# Editing a minibinder against 5-formyltetrahydrofolate cyclo-ligase

The target is 5-formyltetrahydrofolate cyclo-ligase from *Maricaulis*.

Target sequence: MPSPDPKSELRRRLLAARRTAAQARPDGAVKLVHHWPADLLVVNRVIAAYRPLPGEMDPGPLMRMLVAAGARLALPVMPEGEGGLSFHAYADGDSLERRRFGVEEPLREAAEVRPDIVLVPLVGADLAGNRLGFGKGYYDRTLQALRRTGAVLAIGLAYAEQVLETLPAEPHDERLDAVLTDVEFLGISSQPD

Starting binder: MEEALEDIVAALGYFIRILARGAEKNGKFSKEMIEQLKFILSDFLEYLAEAERRRRRRRRRAR

The predicted pose of the binder on its target:
Amino acid sequence: MPSPDPKSELRRRLLAARRTAAQARPDGAVKLVHHWPADLLVVNRVIAAYRPLPGEMDPGPLMRMLVAAGARLALPVMPEGEGGLSFHAYADGDSLERRRFGVEEPLREAAEVRPDIVLVPLVGADLAGNRLGFGKGYYDRTLQALRRTGAVLAIGLAYAEQVLETLPAEPHDERLDAVLTDVEFLGISSQPD
Amino acid sequence: MEEALEDIVAALGYFIRILARGAEKNGKFSKEMIEQLKFILSDFLEYLAEAERRRRRRRRRAR
């Protein structure tokens, strides 16, 4: 009998744990707000968020707090060909949905921007900043490209149960700088630059 | 209005955590911390000014 792919089995277990956590703590998305660190200042910064897929940690309440604190937001657009995501401004004066994220404005017409901080959806993360996604590599390619042209912080958003001590790592994966969960902010101590 | 207030309240919570960090550092606030604190406070004061304008309109209509 063939064995399942180890990463596929791990994804399945982490997705089940995520679903259980979300059901047990319906205010988890609001809890992200409470754990945003005092040392991570956002006035006049560009922060790339995402539209959550079903079950992903919802960045909506955090995005609203960040805007109220002076951040500008961007949302990802899928590449037409090879490459990573591009990020396009979510402009403050476009609609009242800029304060609530259930219905998004069309992103294609907005100016492309370079984020200072990227909020990253994930299936799992570990204490070294490794990330398990759905295997498409978009965020790895995106972070690689951004990091070639300047500093950017990658912050994974997750329920606490999605954070393990270790995950399998690929040699070319881009690391997270932190993980923000519904219970804490986990700064990831990478090598000093 | 109430949705905007909730967002401001969340930002004020963040404001308070920044203040607490400065207090832990004997009142030493970086320029960036000061800019952040001033933005949030200014946003809240603007909200209060608009709320006062709405209150005055209601009093004039009630007359």
């Amino acid at each position: 009998m063939p064995s399942p792919d180890p990463k596929s089995e791990l994804r399945r277990r982490l997705l089940a744990a995520r679903r259980t956590a979300a059901q047990a703590r319906p205010d988890g998305a609001v809890k992200l707000v409470h754990h945003w660190p005092a040392d991570l200042l956002v006035v006049n910064r560009v922060i790339a968020a995402y539209r959550p897929l079903p079950g992903e940690m919802d960045p909506g309440p955090l995005m609203r707090m960040l805007v109220a604190a002076g951040a500008r937001l961007a949302l990802p657009v899928m590449p037409e060909g090879e490459g990573g995501l591009s990020f396009h401004a979510y402009a403050d004066g476009d609609s009242l949905e800029r304060r609530r994220f259930g219905v998004e404005e069309p992103l294609r017409e907005a100016a492309e921007v370079r984020p200072d901080i990227v909020l990253v959806p994930l299936v799992g993360a570990d204490l070294a900043g490794n990330r398990l996604g759905f295997g498409k590599g978009y965020y790895d390619r995106t972070l690689q490209a951004l990091r070639r042209t300047g500093a950017v912080l990658a912050i994974g958003l997750a329920y606490a149960e999605q954070v393990l001590e270790t995950l399998p790592a690929e040699p070319h994966d881009e690391r997270l700088d932190a993980v923000l969960t519904d219970v804490e902010f986990l700064g990831i101590s990478s090598q000093p630059d | 209005m109430e949705e905007a207030l909730e967002d401001i309240v969340a930002a004020l919570g963040y404001f308070i955590r920044i203040l607490a960090r400065g207090a832990e550092k004997n009142g030493k606030f970086s320029k960036e911390m000061i800019e952040q604190l001033k933005f949030i406070l200014s946003d809240f004061l603007e909200y209060l000014a608009e709320a006062e304008r709405r209150r005055r309109r209601r009093r004039r209509r009630a007359r």

All structures and outcomes here are computed predictions, untested by experiment.

## 1. E3K/D7E/A10I/Q36V

The binder's Asp7 forms a salt bridge with target Arg64, Ala10 touches target Met65, and Glu3 has no steady partner. Binder Gln36 lies against target Leu41 and Val43 and hydrogen-bonds to the backbone of Val42, Val43 and Ala69.

In this mutant, the binder's predicted hold is far weaker. It cannot be placed reliably. Losing Gln36's hydrogen bonds is a plausible cause, though no edit is isolated.

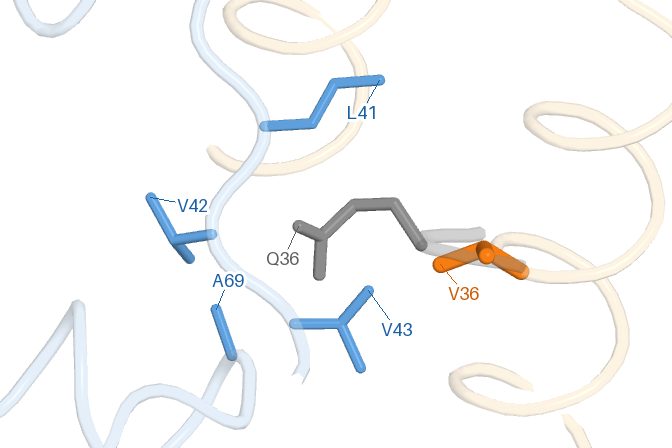
Q36V overlaid on the earlier pose, with the old side chain gray, the new orange, and target Leu41, Val42, Val43 and Ala69 blue. These views use one predicted model apiece and draw its polar contacts as dashes; only those that persist from model to model count as bonds in the text.

## 2. E3P/M33E

Glu3 sits in the binder's opening loop, while Met33, in helix 2, touches target Leu41.

Placed in the starting binder, E3P/M33E shifts predicted binding favorably, and this becomes the working design. Glu33 still meets target Leu41 and Pro3 has no steady partner, so the contacts do not explain the gain.

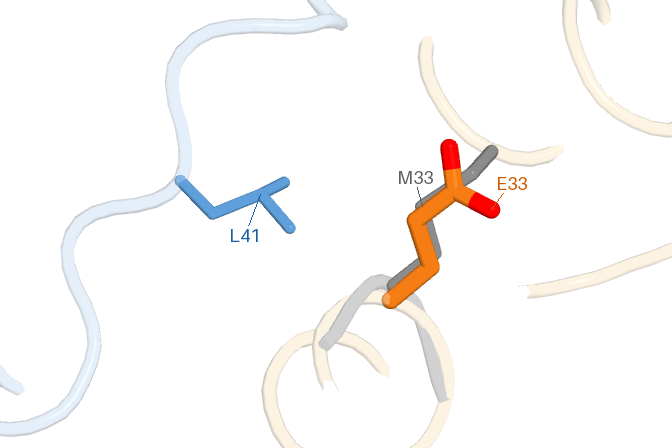
M33E beside target Leu41.

## 3. A10F/F39A/Y47F/R54A

Binder Ala10 touches target Met65, and Phe39 covers target Val43, Ala69 and Gly70. Binder Tyr47 and Arg54 make no lasting contact.

If we introduce these edits, we see looser predicted binding. Phe10 adds target Val30, Val33 and His34, but Ala39 keeps only Val43. The packing lost at position 39 may outweigh that gained at 10.

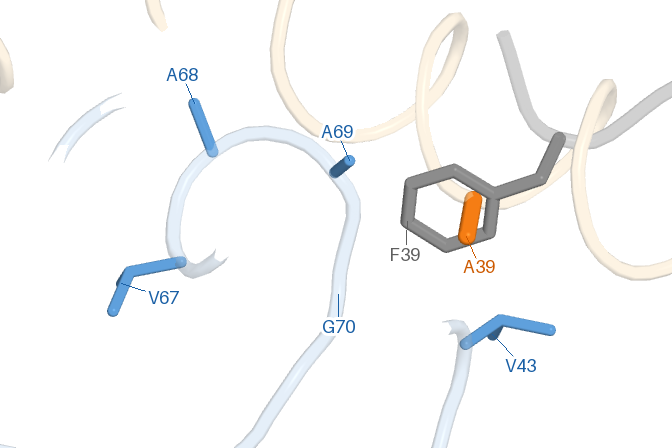
F39A near target Val43, Ala69 and Gly70.

## 4. R21H/F39L

Binder Arg21 rests against target Ala38 and Asp39, while Phe39 spans target Val43, Ala69 and Gly70.

The prediction for R21H/F39L, in summary, is a large setback. No dependable arrangement emerges. Both replacements are shorter and may fail to reach their partners.

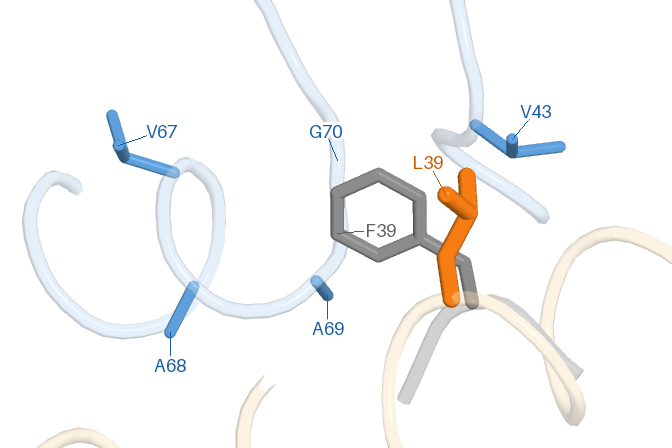
F39L near target Val43, Ala69 and Gly70.

## 5. A10S/E32D/Q36H/D43S

Binder Ala10 meets target Met65, and Gln36 bonds to the target backbone. Binder Glu32 and Asp43 graze target Leu41 and Ala68, respectively.

Predicted affinity for this mutant goes down sharply. His36 keeps the bond to target Ala69 but loses those to Val42 and Val43, while the other edited sites change little. A rigid ring probably cannot reproduce the bonding geometry of glutamine's amide.

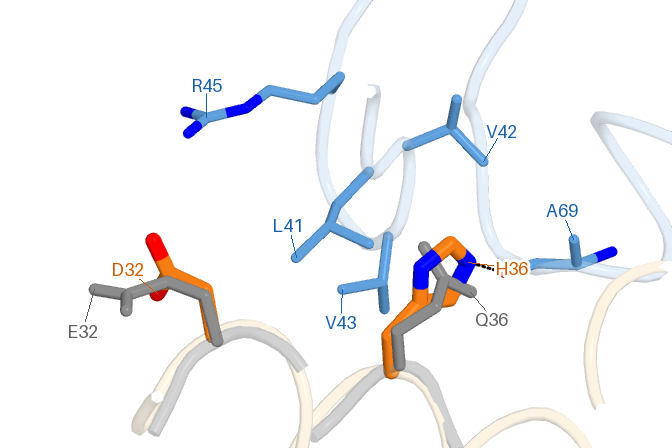
Q36H/E32D near target Leu41, Val42, Val43 and Ala69.

## 6. A10V/Q36V

Ala10, in binder helix 1, contacts target Met65. Gln36, in helix 2, bonds to target Val42, Val43 and Ala69.

In the A10V/Q36V mutant, the modelled hold is far weaker. The binder's position becomes uncertain. Valine's side chain cannot hydrogen-bond, which likely matters at 36, though Val10 may contribute.

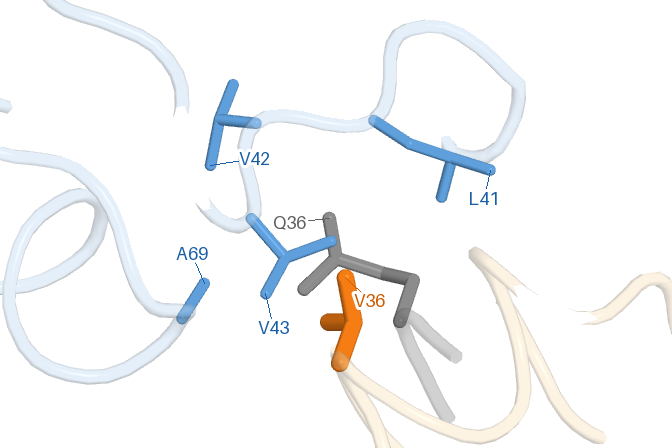
Q36V near target Leu41, Val42, Val43 and Ala69.

## 7. A11V/D43E

Binder Ala11 sits against target Ala68, which binder Asp43 only brushes.

Placed in the working design, A11V/D43E leaves predicted binding about where it was, and is not kept. Val11 adds target Met65 and Ala69, while Glu43 remains marginal. Extra contacts do not necessarily make a better design.

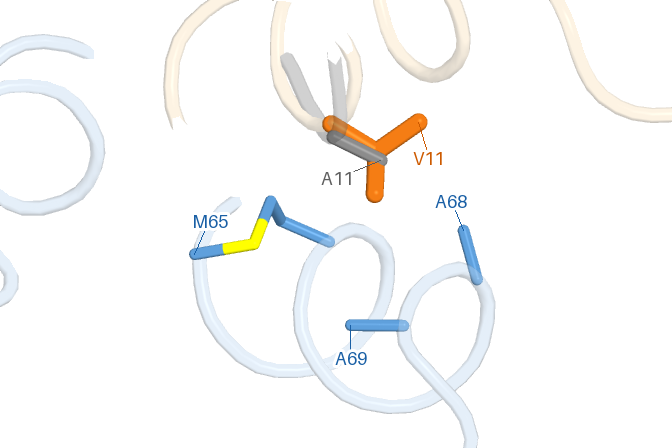
A11V near target Met65, Ala68 and Ala69.

## 8. D7E/Q36M

Binder Asp7 pairs with target Arg64, and Gln36 bonds to the target backbone.

If we introduce D7E/Q36M, we see much looser predicted binding. The complex is too uncertain to interpret. Methionine approximates glutamine's size without its amide, suggesting that shape is insufficient, although the longer Glu7 could also disturb the salt bridge.

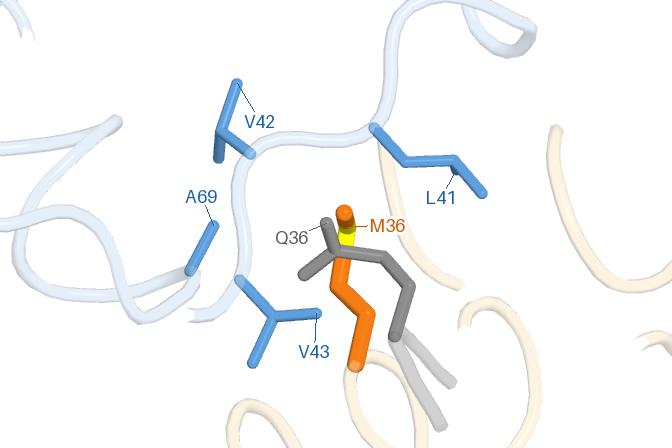
Q36M near target Leu41, Val42, Val43 and Ala69.

## 9. R17E/Q36W

Binder Arg17 hydrogen-bonds to the backbone of target Val33 and Trp36, as Gln36 does at target Val42, Val43 and Ala69.

In summary, R17E/Q36W is a large predicted setback. No convincing fit results. Glutamate cannot donate hydrogen bonds as arginine does, and tryptophan may be too bulky for position 36.

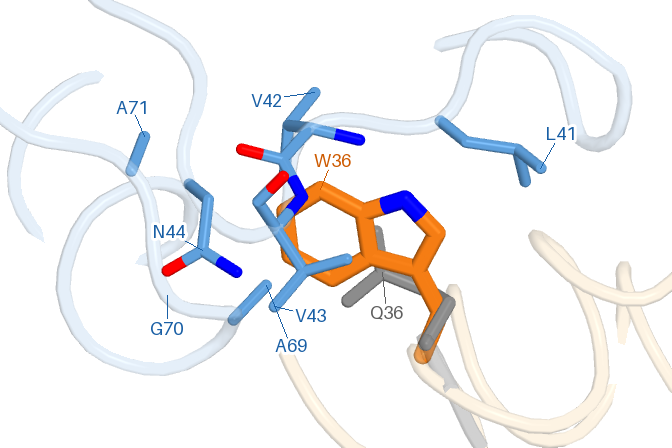
Q36W overlaid on the earlier pose, near target Leu41, Val42, Val43 and Ala69.

## 10. R17K/E33R/Q36E/F39W

Binder Arg17 and Gln36 bond to the target backbone, Glu33 touches target Leu41, and Phe39 covers target Val43, Ala69 and Gly70.

Predicted affinity for this mutant falls steeply. The binder finds no reliable placement. Glu36 puts a negative charge where a hydrogen-bond donor was, probably a poor match for backbone carbonyls, but the other edits may share responsibility.

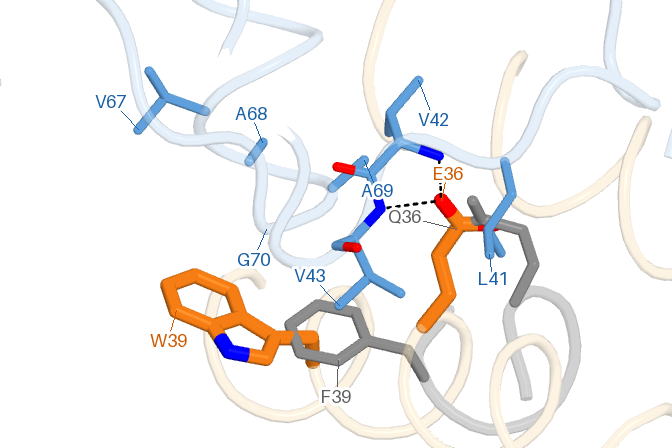
Q36E/F39W near target Val42, Val43, Ala69 and Gly70.

## 11. A10R/Y14H

Binder Ala10 touches target Met65. Binder Tyr14 nestles among target Trp36, Met65 and Ala69 and hydrogen-bonds to the backbone of Leu40.

In the A10R/Y14H mutant, the computed hold is far weaker. The new contacts cannot be established, but a large charged residue and a smaller, more polar ring probably suit this hydrophobic patch poorly.

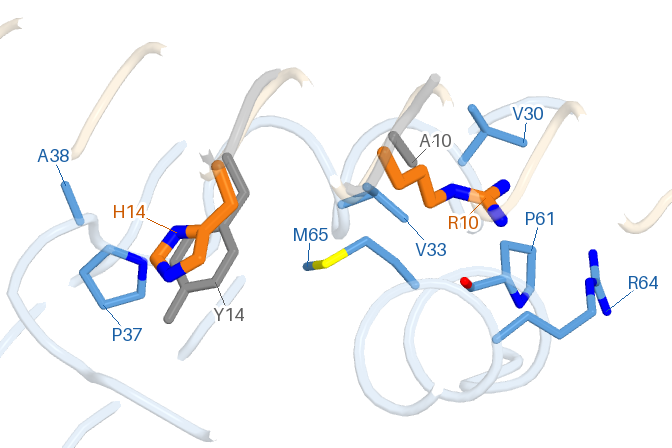
Y14H/A10R overlaid on the earlier pose, near target Val33, Pro37, Ala38 and Met65.

## 12. M1H/G13E/I18V/D43S

Binder Met1 and Asp43 skim target Asp92 and Ala68, respectively. In helix 1, Gly13 has no steady partner and Ile18 touches target Ala38.

Placed in the working design, these edits shift predicted binding favorably, and all are carried forward. Glu13 hydrogen-bonds to target His34, and Ser43 to the backbone of target Ala68. Val18 meets target Ala38 and Leu41, while His1 stays marginal. The new bonds plausibly help, but no edit earns sole credit: D43S also appears in mutant 5.

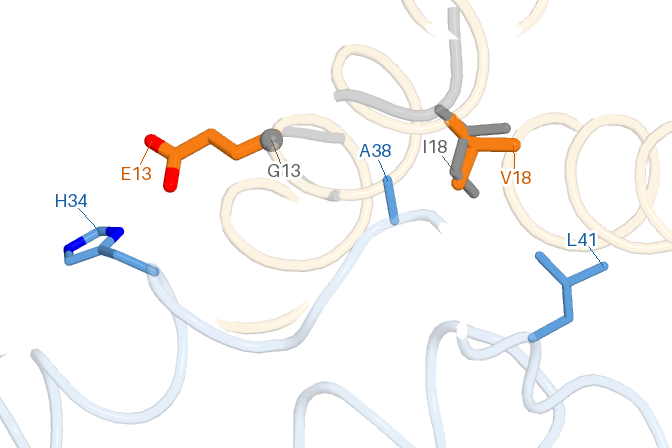
I18V/G13E near target His34, Ala38 and Leu41.

## 13. H1M/R21K/E35A/L41R

Binder Arg21 contacts target Ala38 and Asp39. His1 grazes target Asp92, Glu35 brushes target Val43 and Asn44, and the binder's own Leu41 has no steady partner.

If we introduce these edits, predicted binding holds about steady, and the working design stands. Met1 forms a backbone-to-backbone hydrogen bond with target Asp92, Lys21 keeps only target Ala38, and Ala35 and Arg41 make little or no contact. Small gains and losses may cancel.

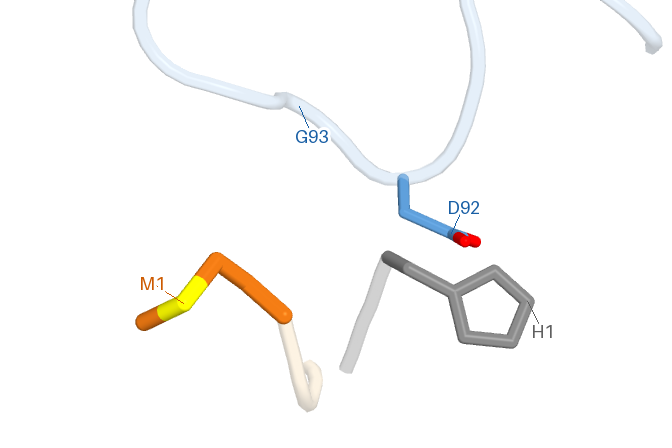
H1M near target Asp92 and Gly93.

## 14. V18A/E35T/Q36M/F39Y

Binder Val18 touches target Ala38 and Leu41, and Glu35 skims target Val43 and Asn44. Gln36 makes its backbone bonds, and Phe39 covers target Val43 and Ala68 through Gly70.

Taken together, these edits are a large predicted setback. Met36 retains packing without hydrogen bonds, Tyr39 keeps only target Gly70, and Ala18 makes faint contact. Binder Arg17 and Ser43 lose their bonds to target Val33 and Ala68. Added contacts from binder Thr35 and Tyr14 apparently cannot compensate.

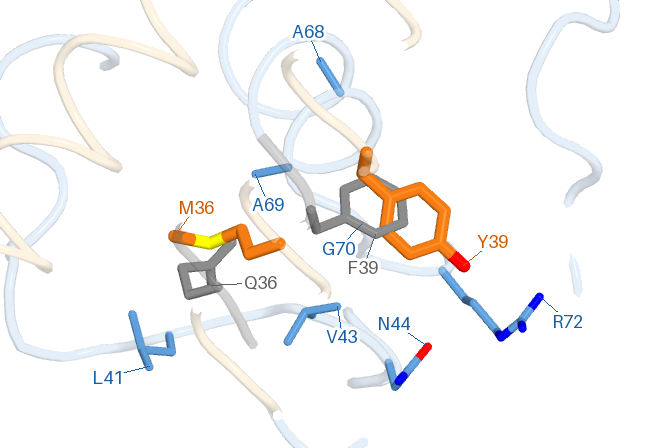
Q36M/F39Y near target Leu41, Val43, Ala69 and Gly70.

## 15. E13R/Y14H/R21S/E33R

Binder Glu13 bonds to target His34, and Tyr14 to target Leu40 from its hydrophobic patch. Arg21 touches target Ala38 and Asp39, and Glu33 touches target Leu41.

Predicted affinity for this mutant drops greatly. Arg13 and Ser21 disengage, while Arg33 retains its contact. His14 bonds to target Trp36 instead of Leu40 and leaves Ala69, and the unedited binder Arg17 loses its backbone bonds. Helix 1 may have shifted.

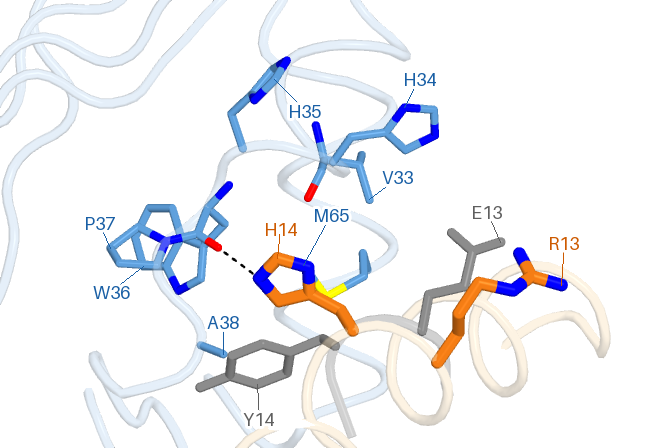
Y14H/E13R near target His34, Trp36, Ala38 and Met65.

## 16. A11M/F39L

Binder Ala11 meets target Ala68, and Phe39 lies across target Val43 and Ala68 through Gly70.

In the A11M/F39L mutant, the predicted hold is far weaker. Met11 adds target Met65, but Leu39 reaches only target Ala69. Binder Ala10 loses target Met65, and Tyr14 loses target Leu40 and Ala69. Leucine may lack the ring's breadth, and methionine may displace its neighbors.

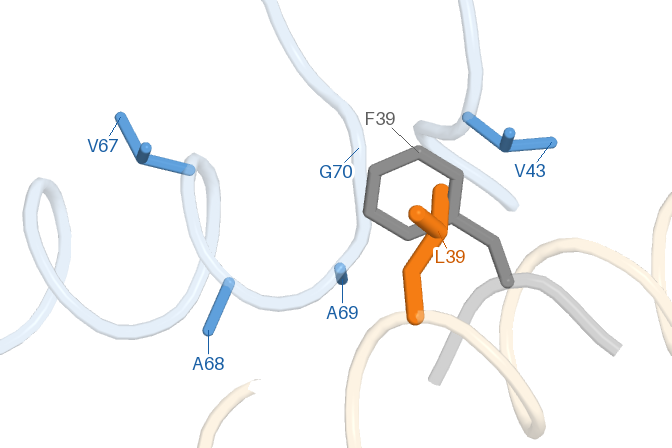
F39L near target Val43, Ala68, Ala69 and Gly70.

## What the target wants from a binder

The best design overall is mutant 12, carrying M1H/E3P/G13E/I18V/M33E/D43S relative to the start.

Final sequence: HEPALEDIVAALEYFIRVLARGAEKNGKFSKEEIEQLKFILSSFLEYLAEAERRRRRRRRRAR

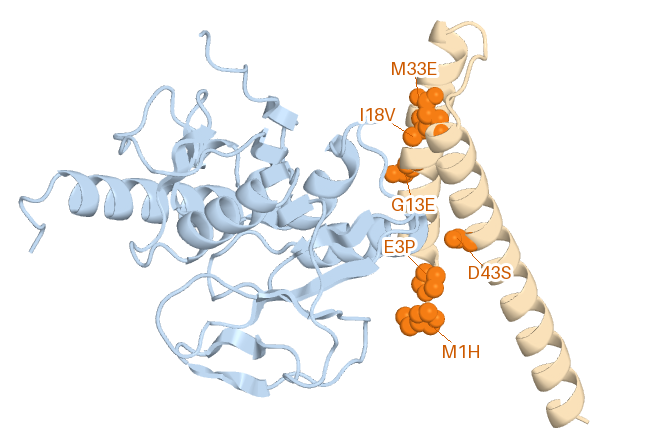
The final complex, with the target pale blue, the binder pale orange and side chains differing from the start as orange spheres.

The predictions favor a binder that hydrogen-bonds to exposed target backbone while covering the hydrophobic surface beside it. That means a glutamine amide at binder position 36, a broad nonpolar ring at 39, tyrosine at 14 and arginine at 17. Every mutant altering one of these fares worse, though always alongside other edits.

Around this core, the favored binder keeps Asp7 opposite target Arg64 and a small Ala10, with alanine or valine tolerated at 11. It adds polar partners, Glu13 and Ser43, for target His34 and Ala68, and a compact hydrophobic Val18. Binder positions 1, 35 and 41 appear permissive. The predictions argue against giving up backbone hydrogen bonds or aromatic coverage for extra contacts elsewhere.